Q: The target is an ABM domain-containing protein: MIIRWWRAVAGSDAVLQQYAAHLERNTFAEMAELPGHLGATIAVKVGGTDNELVVTSLWSDLDAAGHFEQGAFDDAVVKPSTQKLLKSFDLKVEYFETLVTTGILDKD

The starting binder is an antibody Fv: VH: QVQLQQSGAELVRPGTSVKISCKASGYSSKSLAIGWVKQRPGHGLEWIGDILLGDGEANYNEKFKGKATLTADTSSSTAYMQLSSLTSEDSAVYFCATPIRYHEYWGQGTTLTVSS VL: DIQMTQSSSSFSVSLGDRTTITCKASEDVEVFFAWFQQKPGNAPRLLISGADNLATGVPSRFSGSGSGKDYTLSITSLQTEDVATYYCQQFYSDPETFGGGTKLEIK

Predicted starting complex, target first:
Amino acid sequence: MIIRWWRAVAGSDAVLQQYAAHLERNTFAEMAELPGHLGATIAVKVGGTDNELVVTSLWSDLDAAGHFEQGAFDDAVVKPSTQKLLKSFDLKVEYFETLVTTGILDKD
Amino acid sequence: QVQLQQSGAELVRPGTSVKISCKASGYSSKSLAIGWVKQRPGHGLEWIGDILLGDGEANYNEKFKGKATLTADTSSSTAYMQLSSLTSEDSAVYFCATPIRYHEYWGQGTTLTVSS
Amino acid sequence: DIQMTQSSSSFSVSLGDRTTITCKASEDVEVFFAWFQQKPGNAPRLLISGADNLATGVPSRFSGSGSGKDYTLSITSLQTEDVATYYCQQFYSDPETFGGGTKLEIK
Repeated sequence: MIIRWWRAVAGSDAVLQQYAAHLERNTFAEMAELPGHLGATIAVKVGGTDNELVVTSLWSDLDAAGHFEQGAFDDAVVKPSTQKLLKSFDLKVEYFETLVTTGILDKD
Repeated sequence: QVQLQQSGAELVRPGTSVKISCKASGYSSKSLAIGWVKQRPGHGLEWIGDILLGDGEANYNEKFKGKATLTADTSSSTAYMQLSSLTSEDSAVYFCATPIRYHEYWGQGTTLTVSS
Repeated sequence: DIQMTQSSSSFSVSLGDRTTITCKASEDVEVFFAWFQQKPGNAPRLLISGADNLATGVPSRFSGSGSGKDYTLSITSLQTEDVATYYCQQFYSDPETFGGGTKLEIK
């Protein structure tokens, strides 16, 4: 299983809440239709000052995560509206291969 | 630091085409968008469209479909806007802009004059 | 298309005073919203994005607020360099649209 990890700063709680709602209705809904998609979440860093966030999605393998592009495979593709909304964001996506999964992340 | 340099002023005849460039310098990623904005005296600001430098994917205001064509040269970090079938209503200042993490950068503007 | 309405086309305000500029969207834009300042002969300058996030290098006398359809730009301790036209923008839905502008003048 592959974790796709992308970080950003919303700059305020209002921006964070609306961005999370936007992701739920749009990007996460679209991801749910893709083969190999296993789930997604957006989370805020506890104790952060500027609403630091991470968007995490789970995929069956690296090919399912859509990581191959011409040039750098880990370049983040960020919608222009998101680039305008967020205070800052990662230009690169990080991918992690899971070693152990348990609990609600454990799938039969 | 990102800087956007636009091509110079253009004086052209009706019915011709023009291509305006916007070169981004100090840019290190292909994730960045370039947006295009039209401003005529007394008409405020109009969004024309935007383009991602990395994949050249363009998104248009319906009002400008058929009028404007957005392209990008990823190797030179340059965005282009071609305006076709020019009329006097296309006379304006055209800006390119990129939103980035802490501030938005704007080009200096390109004045287009369409005169018979 | 989402229409952006700035209720006043111009204000006259005294130096050192507080002023506010309002913008109403025809639909909920969910803080996908920005304020710009433009002086004659210059490109627009981003002041605030996400309704309340002050852009880099913008003086702290500028602030933004609002949600849904209703947004406000506030300027405290007005200064001579604040004479400009101010535009709101939504980028929630394509086409992105701007308000008609509010020209700020000094009495």

Where do they meet?

A: The heavy chain (HC) covers target Ala76, Pro80, Gln83, Lys84 and Lys87. The light chain (LC) meets target Ala10 to Ser12, the helical face from Val15 to Arg25, and Ser81, Lys84 and Leu85. Numbering is sequential along each chain, and residues without an HC or LC label are the target's. All structures and effects on binding here are computed, not measured.

Q: HC Arg101 grazes Lys87, Ser88 and Leu91, while LC Asn53 touches Gly11 and hydrogen-bonds to Ala10's backbone. How would binding shift with threonine in place of HC Arg101 and lysine in place of LC Asn53?

A: It would likely weaken greatly. No reliable pose emerges, so contacts cannot explain why. The starting design remains the current lead.

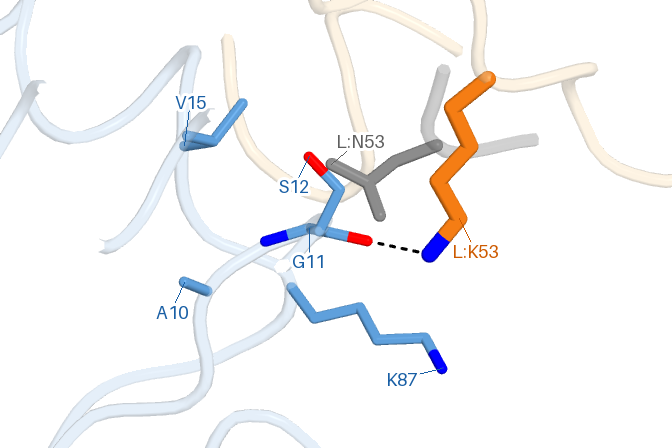
Lysine in place of LC Asn53 near Ala10, Gly11 and Ser12, with old side chains gray, new ones orange and target residues blue. The close-ups each come from a single predicted structure, whose polar contacts are dashed; a bond that most other predictions lack is treated as absent in the text.

Q: HC Leu52 rests on Pro80, and LC Phe33 has no stable contact. Is complex formation favoured by glutamate in place of HC Leu52, tyrosine in place of HC Arg101 and leucine in place of LC Phe33?

A: It is predicted to be disfavoured. The tyrosine lies against Lys84, Leu86 and Lys87, but the glutamate gives up Pro80, and HC Ala33 loses its bond to Gln83. Those losses may outweigh the gains.

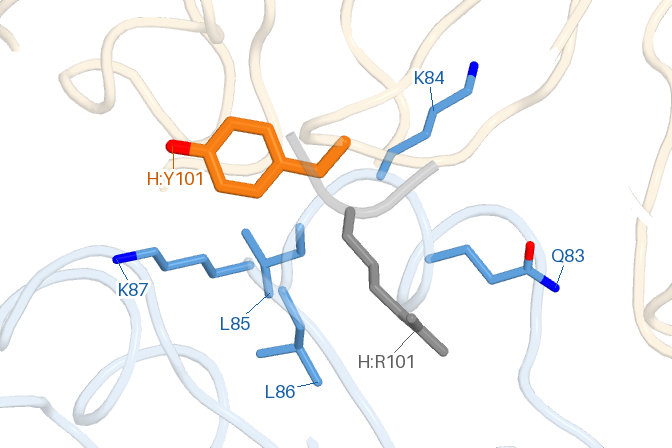
Tyrosine in place of HC Arg101 beside Gln83 to Lys87, with the old binder superimposed.

Q: HC Pro99 contacts Gln83 and Lys84, and HC Tyr102 contacts Lys87. Does aspartate in place of each, with lysine in place of HC Arg101, strengthen the hold?

A: No, predicted binding weakens. HC Asp99 forms a salt bridge with Lys84, but HC Ser31 and HC Ala33 lose their backbone bonds to Gln83, which the added charge pairing apparently cannot offset.

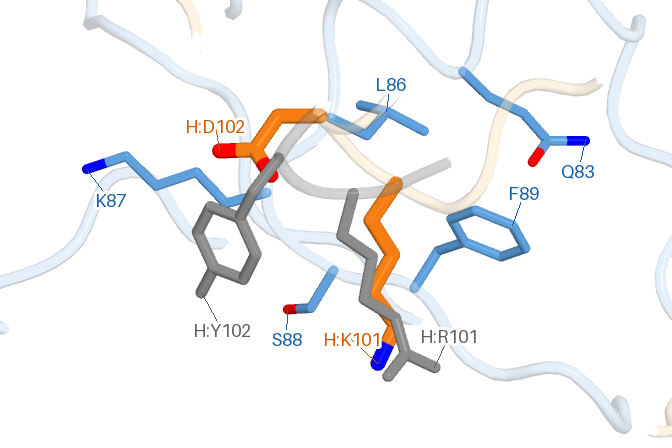
Aspartate in place of HC Tyr102 and lysine in place of HC Arg101 near Leu86 to Ser88, with the old binder superimposed.

Q: HC Ser29 brushes Leu91, and LC Phe91 sits against Ser81, Lys84 and Leu85. What happens with leucine in place of HC Ser29, serine in place of HC Arg101 and isoleucine in place of LC Phe91?

A: Binding would likely weaken. The serine bonds to the target backbone, but the leucine finds no partner and the isoleucine misses Leu85, perhaps lacking the ring's reach.

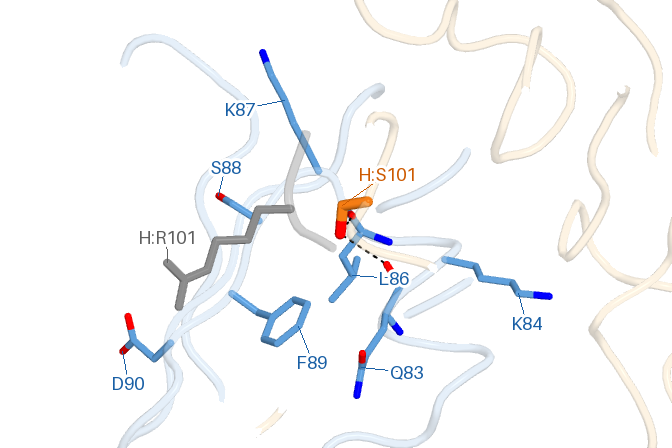
Serine in place of HC Arg101 near Gln83 and Leu86.

Q: HC Ser31 hydrogen-bonds to Ala76's backbone and, through its own backbone, to Gln83. Is the complex favoured by glutamine in place of HC Ser31?

A: Predicted binding is about unchanged, so the current lead stays. Glutamine bonds to the backbone of Leu91 instead of Ala76, seemingly an even trade.

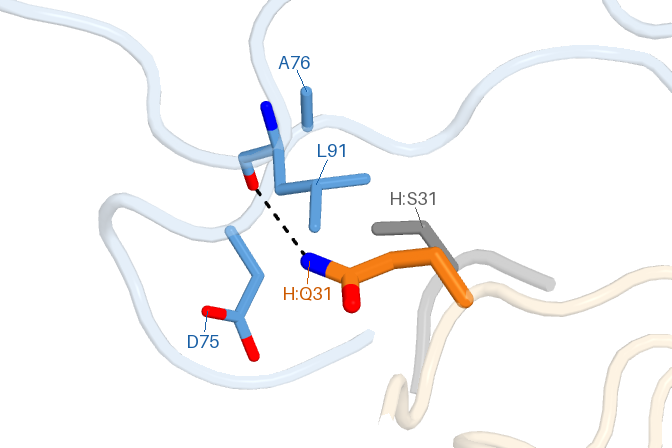
Glutamine in place of HC Ser31 near Ala76 and Leu91.

Q: Does valine in place of LC Asn53, the neighbour of Ala10 and Gly11, strengthen the hold?

A: Yes, predicted binding strengthens, and this variant becomes the current lead. Valine gives up the hydrogen bond but still covers Gly11. Glycine leaves its backbone exposed, which may suit a compact nonpolar partner.

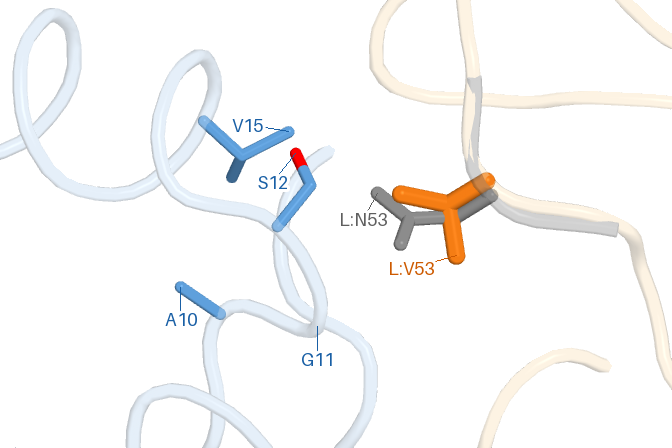
Valine in place of LC Asn53 near Ala10 and Gly11.

Q: LC Tyr92 only skims Arg25. How would binding shift with serine in place of LC Tyr92?

A: It would probably not shift, and the mutation is not kept. Serine makes no lasting contact, suggesting the ring contributes little.

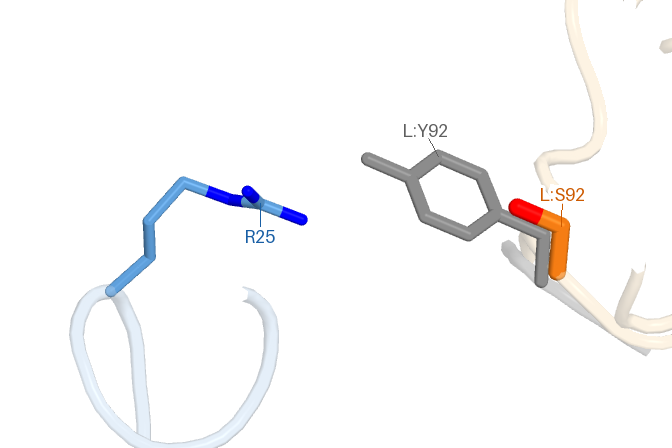
Serine in place of LC Tyr92 near Arg25.

Q: HC Asp55 touches Gln70, and LC Val31 touches Gln18. Is the complex favoured by glutamate in place of HC Asp55, glycine in place of LC Val31 and lysine in place of HC Ser31?

A: It is strongly disfavoured in the prediction. Lysine preserves the serine's bonds, but glutamate leaves Gln70 and glycine hardly reaches Gln18. Lost packing is a plausible cause.

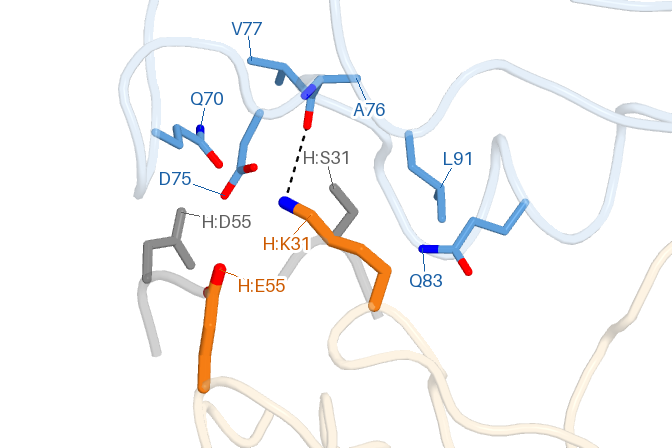
Lysine in place of HC Ser31 and glutamate in place of HC Asp55 near Gln70, Ala76 and Gln83.

Q: HC Ala33 contacts Pro80, and HC Arg101 just reaches Lys87. Does tyrosine in place of each tighten the hold?

A: Yes, modelled binding improves, making this the current lead. HC Tyr33 lies on Pro80, HC Tyr101 lies on Lys84, and HC Pro99 gains a backbone bond with Lys84, though HC Asp50 and HC Leu52 leave Pro80. Aromatic rings suit proline and lysine's hydrocarbon stem, but this variant cannot apportion the credit.

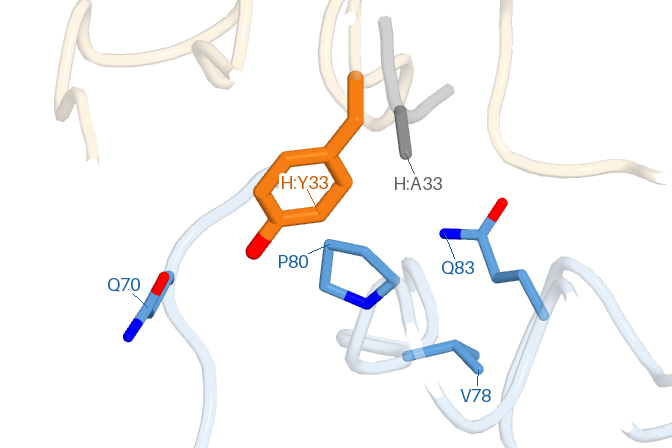
Tyrosine in place of HC Ala33 near Pro80 and Gln83.

Q: HC Ser31 now bonds to Asp75, HC Tyr102 contacts Leu86 and Lys87, and LC Asp52 bonds to Ser12. What follows from glutamine in place of HC Ser31, glycine in place of HC Tyr102 and glutamate in place of LC Asp52?

A: Binding would probably strengthen, and all three enter the current lead. The glutamine bonds to the backbones of Ala76 and Leu91, the glycine pairs backbone to backbone with Gln83 and Leu86, and the glutamate adds packing at Ser12. HC Tyr101 moves onto Ser88 and Phe89, and HC Lys30 pairs with Asp75. Glycine may let the loop settle closer; glutamine alone was neutral earlier.

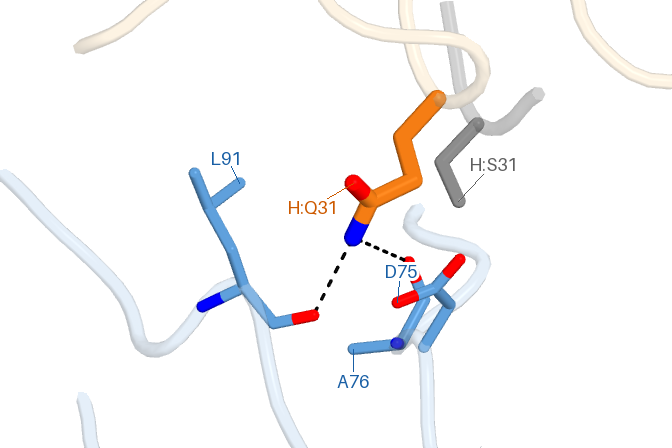
Glutamine in place of HC Ser31 near Asp75, Ala76 and Leu91.

Q: HC Tyr101 spans Lys87 to Phe89, LC Phe32 contacts His22, Ser81 and Leu85, and LC Glu52 holds Ser12. Is the complex favoured by methionine in place of HC Tyr101 and leucine in place of both LC Phe32 and LC Glu52?

A: It is predicted to be heavily disfavoured. Methionine still covers Ser88 and Phe89, but LC Leu32 retains only Leu85, and LC Leu52 cannot hydrogen-bond to Ser12. The weakened LC contacts may be responsible.

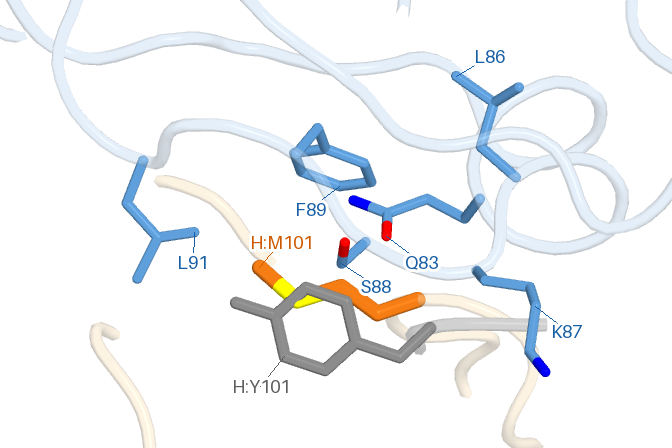
Methionine in place of HC Tyr101 near Lys87, Ser88 and Phe89.

Q: Does arginine in place of HC Tyr101, on that same stretch, strengthen the hold?

A: No, expected binding weakens. Arginine reaches Phe89 and Leu91 but leaves Lys87 and Ser88, and the salt bridge from HC Lys30 to Asp75 disappears. A neutral ring seems to fit this lysine-bearing surface better.

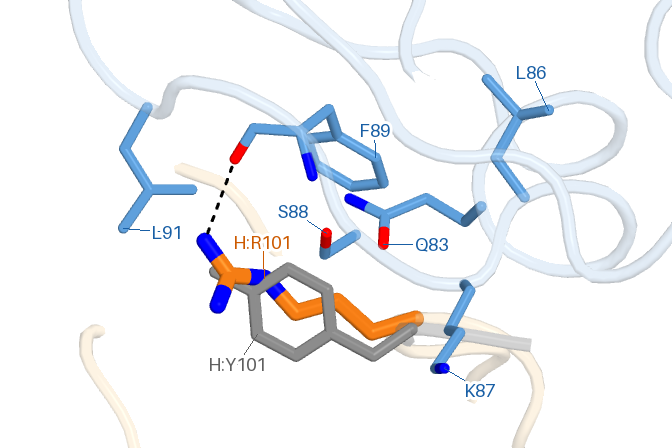
Arginine in place of HC Tyr101 near Lys87, Phe89 and Leu91.

Q: HC Tyr33 covers Lys79 and Pro80, and LC Glu30 forms a salt bridge with Arg25. How would binding shift with phenylalanine in place of HC Tyr33, serine in place of LC Glu30 and glutamine in place of LC Phe32?

A: It would likely fall sharply. The phenylalanine keeps Pro80, but the salt bridge goes and the glutamine misses His22 and Ser81. This again hints that the LC ring matters, without isolating it.

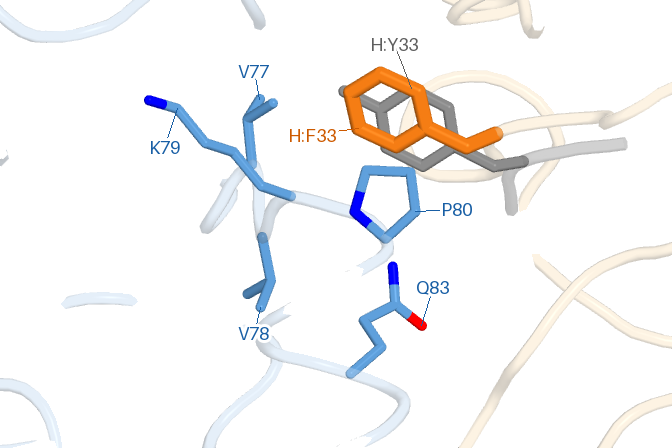
Phenylalanine in place of HC Tyr33 near Val77, Lys79 and Pro80.

Q: HC Asp50 has only slight contact with Pro80. Is the complex favoured by phenylalanine in place of HC Asp50?

A: It is essentially unaffected in the prediction, so the current lead stands. The ring reaches Pro80, but may add little where HC Tyr33 and HC Pro99 already provide cover.

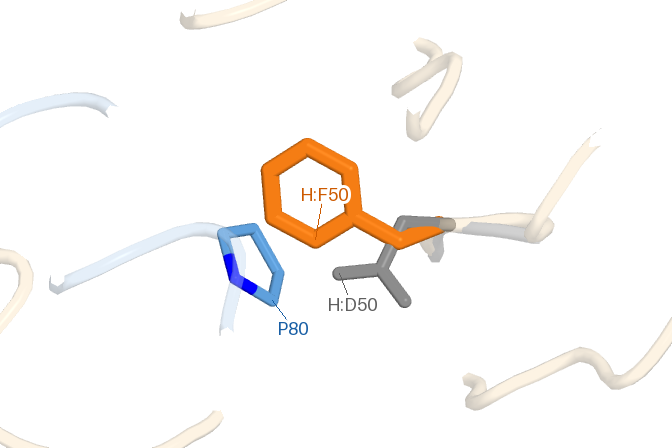
Phenylalanine in place of HC Asp50 near Pro80.

Q: LC Val53 rests on Gly11, and LC Tyr92 skims Arg25. Does isoleucine in place of LC Val53, aspartate in place of LC Tyr92 and threonine in place of HC Tyr33 strengthen the hold?

A: No, predicted binding is much weaker. Isoleucine keeps Gly11, and the aspartate and threonine bond to His22 and Gln83 respectively. However, contact with Lys79 and the Asp75 salt bridge vanish, possibly because the smaller threonine lets the HC shift.

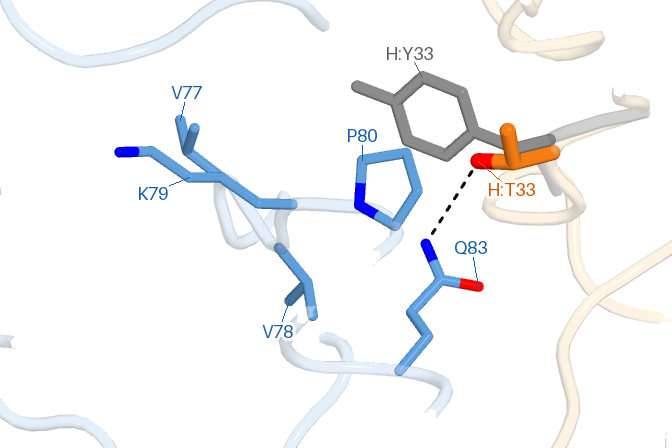
Threonine in place of HC Tyr33 near Lys79, Pro80 and Gln83.

Q: HC Pro99 now sits against Pro80 and Lys84. How would binding respond to leucine in place of HC Pro99?

A: It would likely weaken. Leucine touches Gln83 and Lys84, while HC Tyr101 loses Lys87, Phe89 and its backbone bond with Gln83. Proline's rigidity probably helps shape this loop.

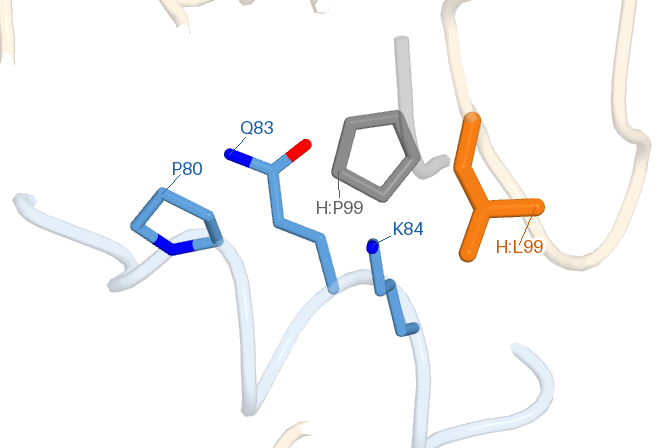
Leucine in place of HC Pro99 near Pro80, Gln83 and Lys84.

Q: LC Gly50 grazes Val15 and Leu85. Is the complex favoured by arginine in place of LC Gly50?

A: It is markedly disfavoured in the prediction. Arginine bonds to Lys84's backbone and contacts Leu85, yet HC Tyr101 and HC Gly102 lose their backbone bonds with Gln83. Its bulk may push the target out of position.

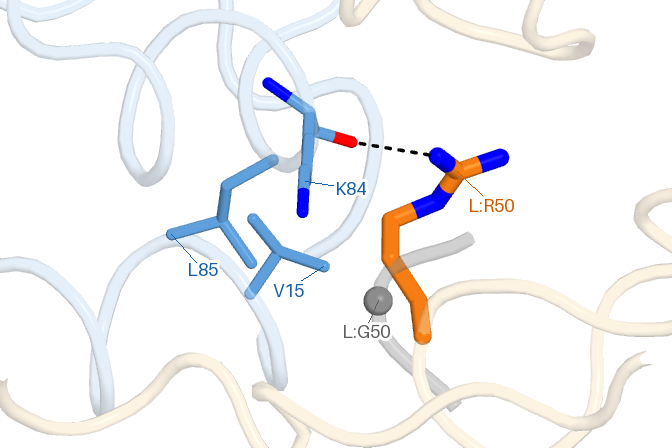
Arginine in place of LC Gly50 near Val15, Lys84 and Leu85.

Q: HC Ile100 contacts Phe89, HC Glu104 forms a salt bridge with Lys84, and LC Val53 covers Gly11. Does threonine in place of both HC Ile100 and LC Val53, with glutamine in place of HC Glu104, strengthen the hold?

A: No, modelled binding weakens. All three replacements scarcely touch the target. LC Glu96 picks up Lys84, but apparently cannot compensate for the lost packing.

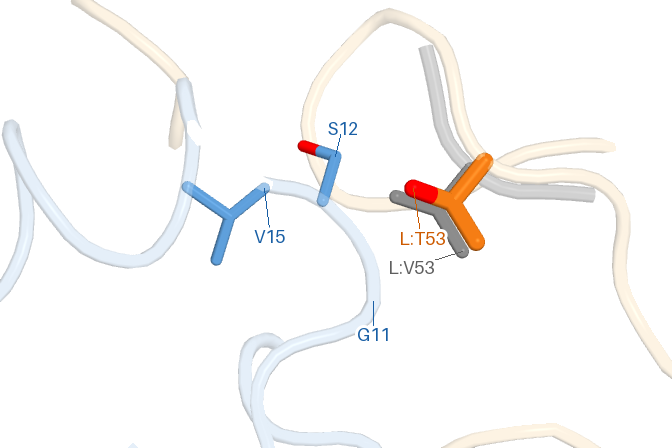
Threonine in place of LC Val53 near Gly11, Ser12 and Val15.

Q: Which design comes out best?

A: The current lead, predicted to bind far better than the start, carries HC Gln31, Tyr33, Tyr101 and Gly102 with LC Glu52 and Val53: VH: QVQLQQSGAELVRPGTSVKISCKASGYSSKQLYIGWVKQRPGHGLEWIGDILLGDGEANYNEKFKGKATLTADTSSSTAYMQLSSLTSEDSAVYFCATPIYGHEYWGQGTTLTVSS VL: DIQMTQSSSSFSVSLGDRTTITCKASEDVEVFFAWFQQKPGNAPRLLISGAEVLATGVPSRFSGSGSGKDYTLSITSLQTEDVATYYCQQFYSDPETFGGGTKLEIK

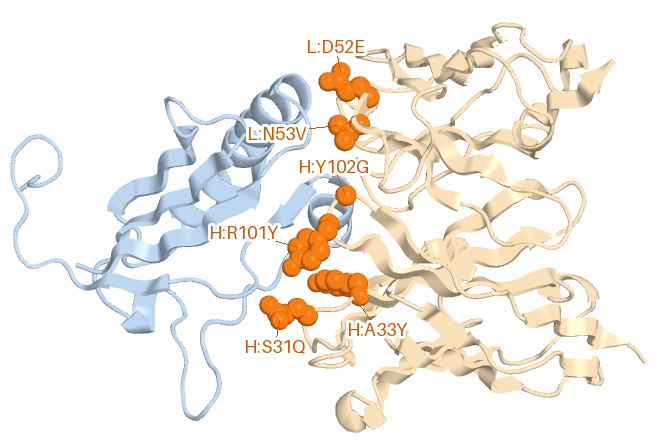
The final complex, with the target pale blue, the binder pale orange and mutated side chains as orange spheres.

Q: What does this target want from a binder?

A: The predictions favor an HC loop lying along Gln83 to Phe89, with rigid Pro99, nonpolar Ile100, aromatic Tyr101 and small Gly102 in the HC preserving packing and backbone bonds. They also favor rings at HC 33 over Pro80 and at LC 32 and 91 around Ser81 and Leu85, plus valine at LC 53 against Gly11.

Polar support comes from HC Gln31 and LC Glu52, and from salt bridges joining HC Lys30 to Asp75, HC Glu104 to Lys84 and LC Glu30 to Arg25. Many of these preferences rest on combined mutations; single mutations most directly support LC Val53, HC Tyr101, HC Pro99 and LC Gly50.

The predictions argue against bulky, charged arginine at LC 50, arginine at HC 101, replacing HC Pro99, and trading the contacting rings for smaller side chains.